The target was carbonyl reductase [NADPH] 1.

Target sequence: MSSNTRVALVTGANKGIGFAIVRDLCRQFAGDVVLTARDVARGQAAVKQLQAEGLSPRFHQLDIIDLQSIRALCDFLRKEYGGLDVLVNNAAIAFQLDNPTPFHIQAELTMKTNFMGTRNVCTELLPLIKPQGRVVNVSSTEGVRALNECSPELQQKFKSETITEEELVGLMNKFVEDTKNGVHRKEGWSDSTYGVTKIGVSVLSRIYARKLREQRAGDKILLNACCPGWVRTDMGGPKAPKSPEVGAETPVYLALLPSDAEGPHGQFVTDKKVVEWGVPPESYPWVNA

Starting minibinder sequence: MEREVLEFLRRMLERLLEAFERGGYSSEVARILKRLIRIMIRFSRNHGDEIDELLEEARNVYRAFRTGMSRSYISRLIKRLLRRIERRLE

Computed backbone of the complex, before any changes:
């Protein structure tokens, strides 16, 4: 394998938006594309499906809540490619409103995967990102909705330009603890477990973008969060307006920002447009135009 | 399906529409939507396919609300669901 071969990697990529992102990257990205999934059989089936379309993704197992799984992926990336050019953090879970699982368990499990799992991958893989690398964290306008439902005190903390990773982790753990104690509404939290986890992913993205600017100046790494929109997946339901292929467009746009691009960096992007994070999604100029 | 249940759902949908047209993306609207869906789930367990169709439409209203679809889009979804309830009350 040539040391000049570039590599892109997508988490949670055996179905839905992640699968569509891999398909588009296989068509557009100059390099290898690694489809990752927690379940080996489902991931291999997804690779086989793309191979039948004439595409050549590679497979690697990845469970973002399993540090051994992440470290095995890191070893693979170092050995095969000497690092990583594109990281798309797409893996996430959500509970439907009708799910009978107790609310505090939903909060715990959703936080473990969506925020802590994404953070685990970033902790291990960001040091591997090569100069001119691209990092895309798939977030959601449901996180913006949840942010706006939180108390003014919490909103101020999450919008802070100086919030640290440790402070953010503390707030995410506090949400879970407050749900266990039955006080999350009293403490100013939104009732959306998925939404609160996506606040975390968006704030984490801003923190990492700041750190990259401070610690890797000149490497031209761009890191952004995005919302793919309301997409026809298991999570989005069959009546959502966007196909998975359309939902992949914004993540792929960010993943393929030209090597000489100076931005976006540390931004929240929807429909391939930068928006101020925290602005209600229904007020974006193109929603009502 | 029981007429009393349909009448209750109709009243909740009328409240939802009024609240949404008055205040948009408020916590009041979110609470009405969540309660509506939970009530429909309970009846789905007892009443089968007709309520399942209504339930999926209610879930769609909730998803549209959470993702930030336009006011006109969401109003149309609520009105369509209300009309389906009204037809069943005939």
């Amino acid at each position: 394998m040539s040391s000049n071969t570039r590599v892109a990697l997508v988490t949670g990529a055996n179905k839905g938006i992640g699968f569509a992102i891999v398909r588009d990257l296989c068509r557009q990205f100059a390099g290898d594309v690694v489809l990752t999934a927690r379940d080996v059989a489902r991931g291999q089936a997804a690779v086989k499906q793309l191979q039948a379309e004439g595409l050549s993704p590679r497979f690697h197992q990845l469970d973002i809540i399993d540090l051994q799984s992440i470290r095995a992926l890191c070893d693979f990336l170092r050995k095969e490619y000497g690092g990583l050019d594109v990281l798309v953090n797409n893996a996430a879970i959500a509970f439907q409103l009708d799910n009978p699982t107790p609310f505090h368990i939903q909060a715990e499990l959703t936080m473990k995967t969506n925020f802590m799992g994404t953070r685990n991958v970033c902790t291990e893989l960001l040091p591997l990102i090569k100069p001119q690398g691209r990092v895309v964290n798939v977030s959601s306008t449901e996180g913006v909705r949840a942010l706006n439902e939180c108390s003014p005190e919490l909103q101020q903390k999450f919008k802070s330009e100086t919030i640290t990773e440790e402070e953010l982790v503390g707030l995410m753990n506090k949400f879970v603890e407050d749900t266990k104690n039955g006080v999350h509404r009293k403490e100013g939290w939104s009732d959306s477990t998925y939404g609160v986890t996506k606040i975390g992913v968006s704030v984490l993205s801003r923190i990492y973008a700041r750190k990259l600017r401070e610690q890797r100046a000149g490497d031209k790494i761009l890191l952004n969060a995005c919302c793919p929109g309301w997409v026809r997946t298991d999570m989005g339901g069959p009546k959502a307006p966007k196909s998975p292929e359309v939902g992949a467009e914004t993540p792929v746009y960010l993943a393929l920002l030209p090597s000489d691009a100076e931005g976006p960096h540390g931004q929240f992007v929807t429909d391939k447009k930068v928006v101020e994070w925290g602005v209600p999604p229904e007020s974006y100029p193109w929603v009502n135009a | 399906m029981e007429r009393e249940v349909l009448e209750f759902l109709r009243r909740m949908l009328e409240r939802l529409l009024e609240a949404f047209e008055r205040g948009g993306y408020s916590s009041e609207v979110a609470r009405i939507l969540k309660r509506l869906i939970r009530i429909m789930i309970r009846f789905s367990r007892n009443h089968g396919d007709e309520i399942d169709e209504l339930l999926e439409e209610a879930r769609n209203v909730y998803r549209a609300f959470r993702t930030g679809m336009s006011r006109s889009y969401i109003s149309r979804l609520i009105k369509r669901l209300l009309r389906r309830i009204e037809r069943r009350l005939e």

All structures and binding effects described here were predicted by computation, and none was measured.

## Variant 1: Ala64

The first variant put leucine in place of Ala64, a residue in the binder's third helix that rested against the target's Trp230. It scored far below the starting design, which was kept. The variant could not be placed reliably on the target, so its contacts were unknown. Alanine's methyl group probably fitted snugly beside the tryptophan ring, in a space unsuited to other shapes.

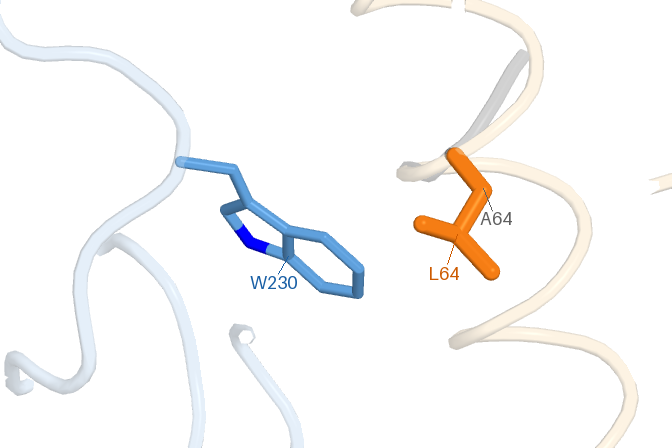
Leucine in place of Ala64 beside target Trp230, with the old side chain gray, the new one orange and the target blue. Dashes in these pictures mark polar contacts in a single prediction; the text goes by what most predictions agree on, which may be fewer bonds.

## Variant 2: Lys34 and Arg63

Glycine went in place of Lys34 in the second helix, and glutamine in place of Arg63 in the third. The lysine had touched target Leu97 and formed a salt bridge with Asp191, while the arginine had hydrogen-bonded to target Gln96 and lain against Trp230 and Gly236. The pair was predicted to impair binding and was dropped. Gly34 made no lasting contact, Gln63 retained only Trp230, and binder Arg38 came near the similarly charged target Arg185. Lost polar interactions, repulsion and glycine's low helix propensity could all have contributed.

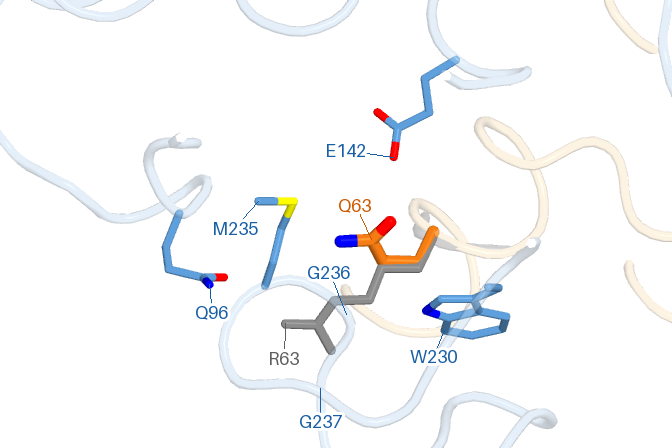
Glutamine in place of Arg63, with target Gln96, Trp230 and Gly236.

## Variant 3: Ile37 and Ala64

This variant carried arginine in place of Ile37, a second-helix contact with target Leu97, and tyrosine in place of Ala64, beside target Trp230. It scored far below the start and was discarded. No dependable binding position emerged. A charge against leucine or a bulky ring against tryptophan could each have been responsible.

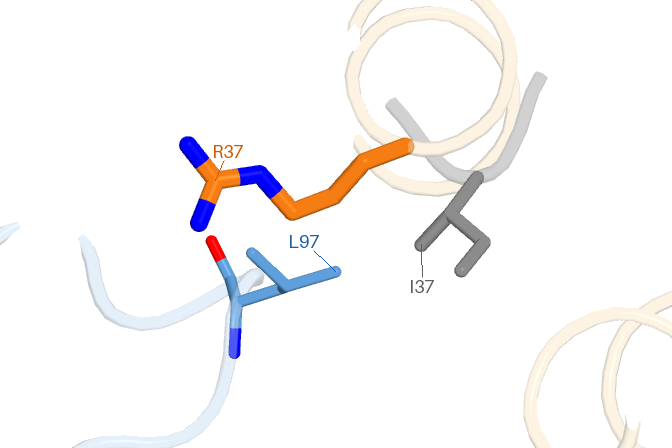
Arginine in place of Ile37 near target Leu97, overlaid on the earlier design's pose.

## Variant 4: Ala64 and Arg66

Glycine in place of Ala64 removed the methyl group facing target Trp230. It came with threonine in place of Arg66, a third-helix residue that had touched target Glu142 and Arg145 and formed a salt bridge with Glu149. Together they were predicted to destabilize the complex greatly, and neither was kept. The binder's placement was uncertain, but both swaps plausibly shortened useful side chains and loosened the helix.

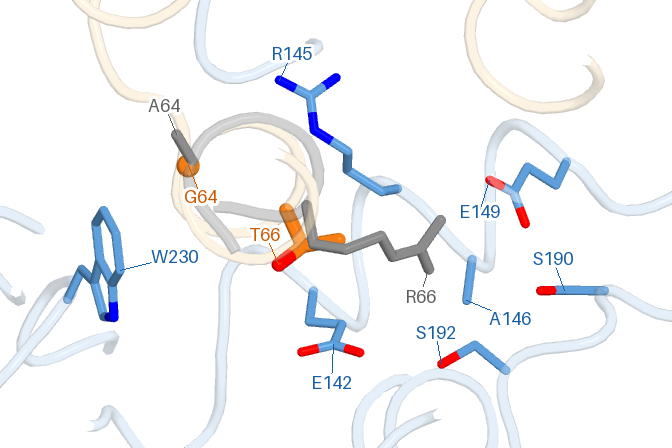
Threonine in place of Arg66 and glycine in place of Ala64, with target Glu142, Arg145, Glu149 and Trp230.

## Variant 5: Ala64 and Gly68

Next came aspartate in place of Ala64, against target Trp230, and phenylalanine in place of Gly68, a loop residue that grazed target Arg145, Pro281, Glu282 and Val287. The variant was predicted to impair binding severely and was set aside. It gave no trustworthy model of the complex. Burying a carboxylate or crowding the loop might explain the result.

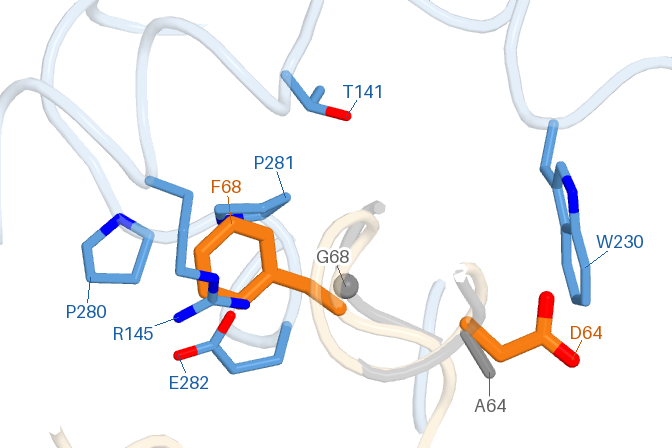
Phenylalanine in place of Gly68 and aspartate in place of Ala64, overlaid on the earlier pose near target Arg145, Trp230 and Glu282.

## Variant 6: Tyr25

A single swap put leucine in place of Tyr25, a loop residue lying against target Arg145 and Glu282. It scored below the start, so tyrosine stayed. Leu25 touched the same residues, leaving the difference unexplained by contacts. A flat ring with a hydroxyl may suit these charged neighbors better than an aliphatic chain.

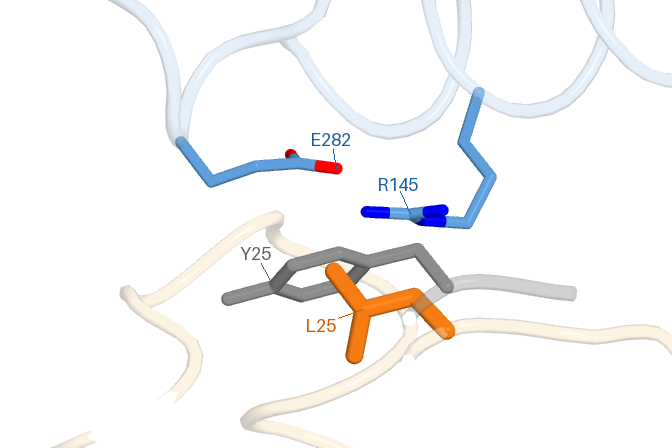
Leucine in place of Tyr25, with target Arg145 and Glu282.

## Variant 7: Ile37 and Asn60

Valine was tried in place of Ile37, which touched target Leu97, along with arginine in place of Asn60, which met target Trp230 and Lys239 from the third helix. The combination was predicted to destabilize the complex and was not retained. Val37 still reached Leu97, but Arg60 kept only Lys239. Binder Arg63 traded its contact with target Gly236 for a salt bridge to Glu142, and binder Phe65 lost its backbone hydrogen bond to target Arg145. Leaving the tryptophan and pairing like charges may have been costly, although neither swap was tested alone.

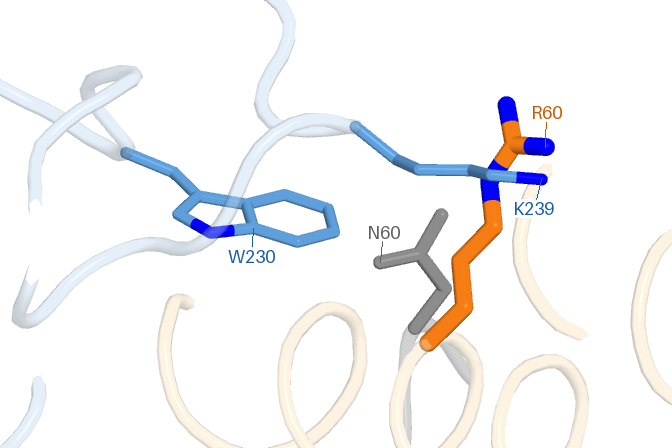
Arginine in place of Asn60, with target Trp230 and Lys239.

## Variant 8: Ile37 and Arg66

Asparagine went in place of both Ile37, the neighbor of target Leu97, and Arg66, which reached target Glu142, Arg145 and Glu149. This variant scored far below the start and was rejected. How it would sit on the target was unresolved. A short, neutral amide probably replaced neither the hydrophobic contact nor the salt bridge.

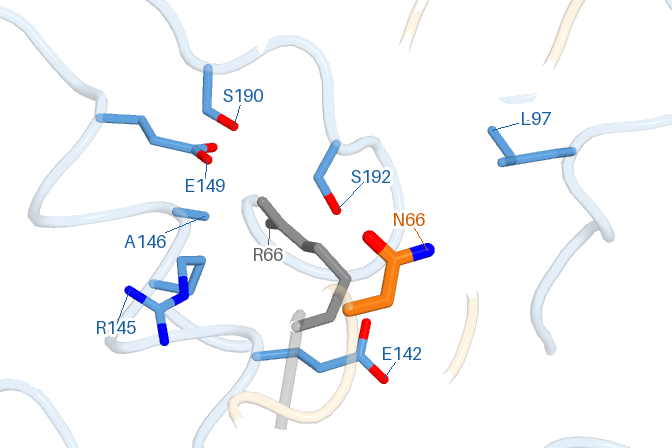
Asparagine in place of Arg66, overlaid on the earlier pose near target Glu142, Arg145 and Glu149.

## Variant 9: Glu56 and Arg63

The third helix received phenylalanine in place of Glu56, which brushed target Pro238, and leucine in place of Arg63, which engaged target Gln96, Trp230 and Gly236. These swaps were predicted to impair binding greatly, and the start remained the best design so far. No reliable contacts could be assigned. Leucine's side chain cannot hydrogen-bond to Gln96, which may have mattered, but the phenylalanine could also have been at fault.

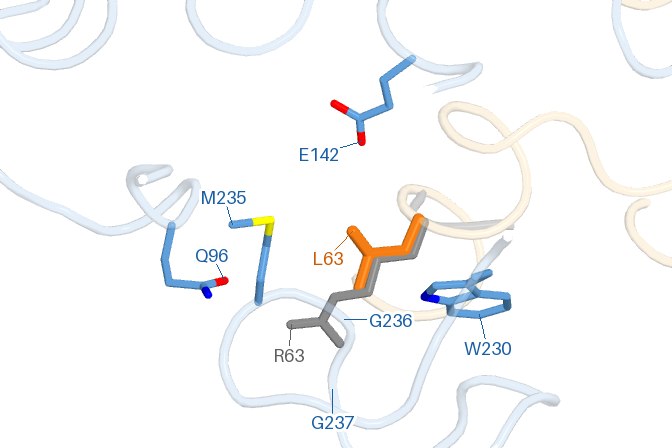
Leucine in place of Arg63, with target Gln96, Trp230 and Gly236.

## Variant 10: Phe65 and Thr67

Near the end of the third helix, tyrosine went in place of Phe65 and methionine in place of Thr67. The old residues had made backbone hydrogen bonds to target Arg145 and Thr141, respectively, and the threonine had also touched Trp230. The variant scored above the start and became the best design so far.

Met67 preserved both threonine contacts and added target Glu142, Gly229 and Trp286, whereas Tyr65 only skimmed Arg145 and Glu149. Binder Arg63 gained target Gly237, binder Met69 exchanged target Pro241 for Trp286, and binder Arg66 no longer pressed against target Arg145. The long, flexible methionine may have filled space near the tryptophans, though the gain belonged to the pair of swaps.

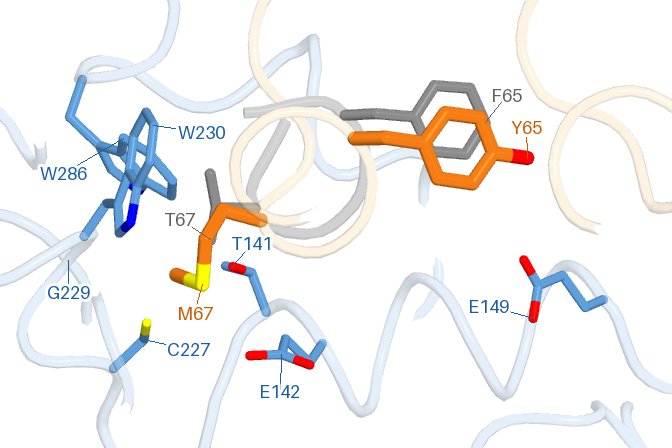
Methionine in place of Thr67 and tyrosine in place of Phe65, with target Thr141, Glu142, Glu149, Trp230 and Trp286.

## Variant 11: Arg63 and Tyr73

The updated design received serine in place of Arg63, then touching target Trp230 and Gly237, and histidine in place of Tyr73, which met Trp230 from the fourth helix. The swaps were predicted to destabilize the complex markedly and were abandoned. Ser63 kept only Trp230, and His73 had no stable partner. Binder Asn60 also left Trp230, and binder Arg66 lost its bonds to target Glu149 and Ser192. New contacts from binder Ser27, Arg31 and Glu56 apparently could not compensate for these losses.

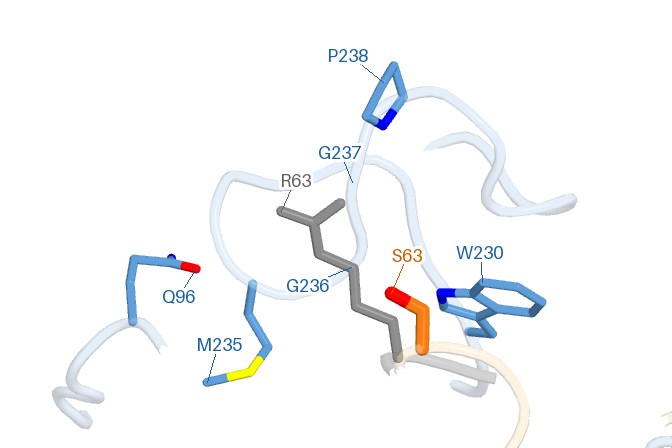
Serine in place of Arg63, with target Gln96, Trp230 and Gly237.

## Variant 12: Met69

Valine went in place of Met69, a loop residue resting on target Trp230 and Trp286. This swap was predicted to improve binding and was carried forward. Val69 only lightly touched those tryptophans and target Glu282. Binder Met67 lost Trp286, while binder Arg63 recovered its hydrogen bond to target Gln96. The local contacts did not explain the gain, but a smaller side chain may have let the neighboring helix settle more favorably.

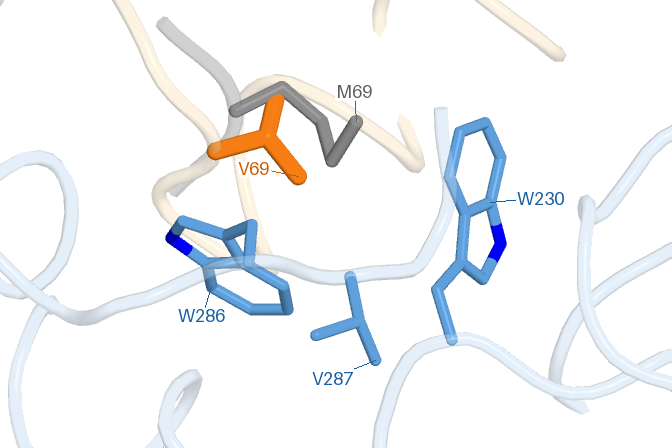
Valine in place of Met69, with target Trp230, Trp286 and Val287.

## Variant 13: Arg66 and Arg80

This variant had methionine in place of Arg66 and glutamate in place of Arg80, a fourth-helix residue without a regular target partner. Arg66 had touched target Glu142 and bonded to Glu149 and Ser192, while lying near the positive Arg145. The result scored far below the best design so far, so both arginines stayed. Met66 lay against Glu142 and Arg145 without the polar bonds, and Glu80 remained unengaged. Binder Tyr65 gained target Arg145, but binder Tyr73 lost target Trp230. Removing a positive charge from an acidic patch was a plausible cause, though not an isolated one.

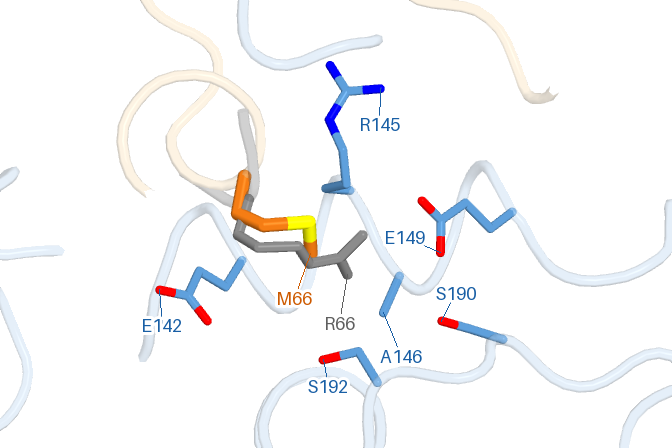
Methionine in place of Arg66, with target Glu142, Arg145, Glu149 and Ser192.

## Variant 14: Ala30 and Ile37

The second helix received lysine in place of Ala30, which had no persistent contact, and valine in place of Ile37, beside target Leu97. The pair was predicted to stabilize the complex, and both were kept. Lys30 formed salt bridges with target Glu149 and Asp191, binder Arg66 gave up its bridge to Glu149, and Val37 still touched Leu97. The new charge pairing seemed the likelier source of the gain, but valine's own effect, here as in variant 7, was unknown.

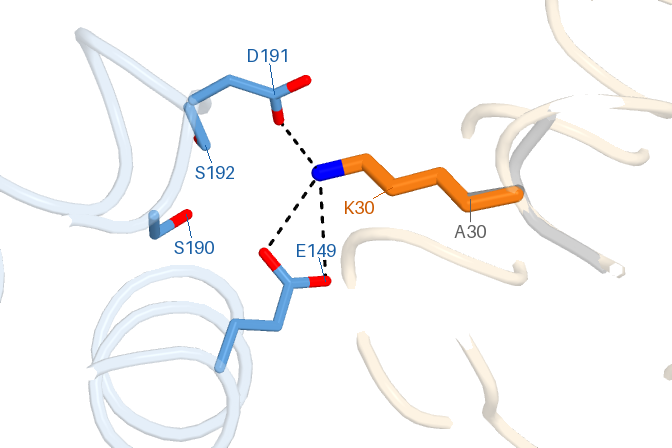
Lysine in place of Ala30, with target Glu149 and Asp191.

## What the predictions favored

The best design was variant 14, which scored far above the start and carried Lys30, Val37, Tyr65, Met67 and Val69.

Final sequence: MEREVLEFLRRMLERLLEAFERGGYSSEVKRILKRLVRIMIRFSRNHGDEIDELLEEARNVYRAYRMGVSRSYISRLIKRLLRRIERRLE

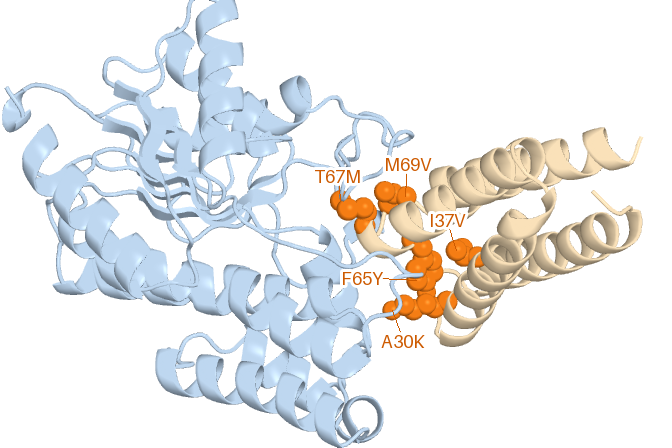
The final complex, with the target pale blue, the binder pale orange and the side chains changed from the start as orange spheres.

The predictions favored a binder that surrounded target Trp230 with Asn60, Arg63, Ala64, Met67 and Tyr73. The preferred combination had a small methyl group at 64, a long hydrophobic chain at 67 and a compact valine at 69 beside target Trp286. Every variant that replaced Ala64, Arg63 or Arg66 scored lower, although only leucine at 64 was tested alone.

Around this center, long positive side chains suited the target's acidic residues: binder Lys30 paired with Glu149 and Asp191, Lys34 with Asp191, Arg59 with Asp98, and Arg66 with Glu142. The predictions also favored a branched hydrophobic residue at 37 against target Leu97, and tyrosine over leucine at 25. They argued against bulk at 64 and, less directly, against glycine or charge there, polar residues at 37, and shorter, neutral replacements for the arginines at 63 and 66.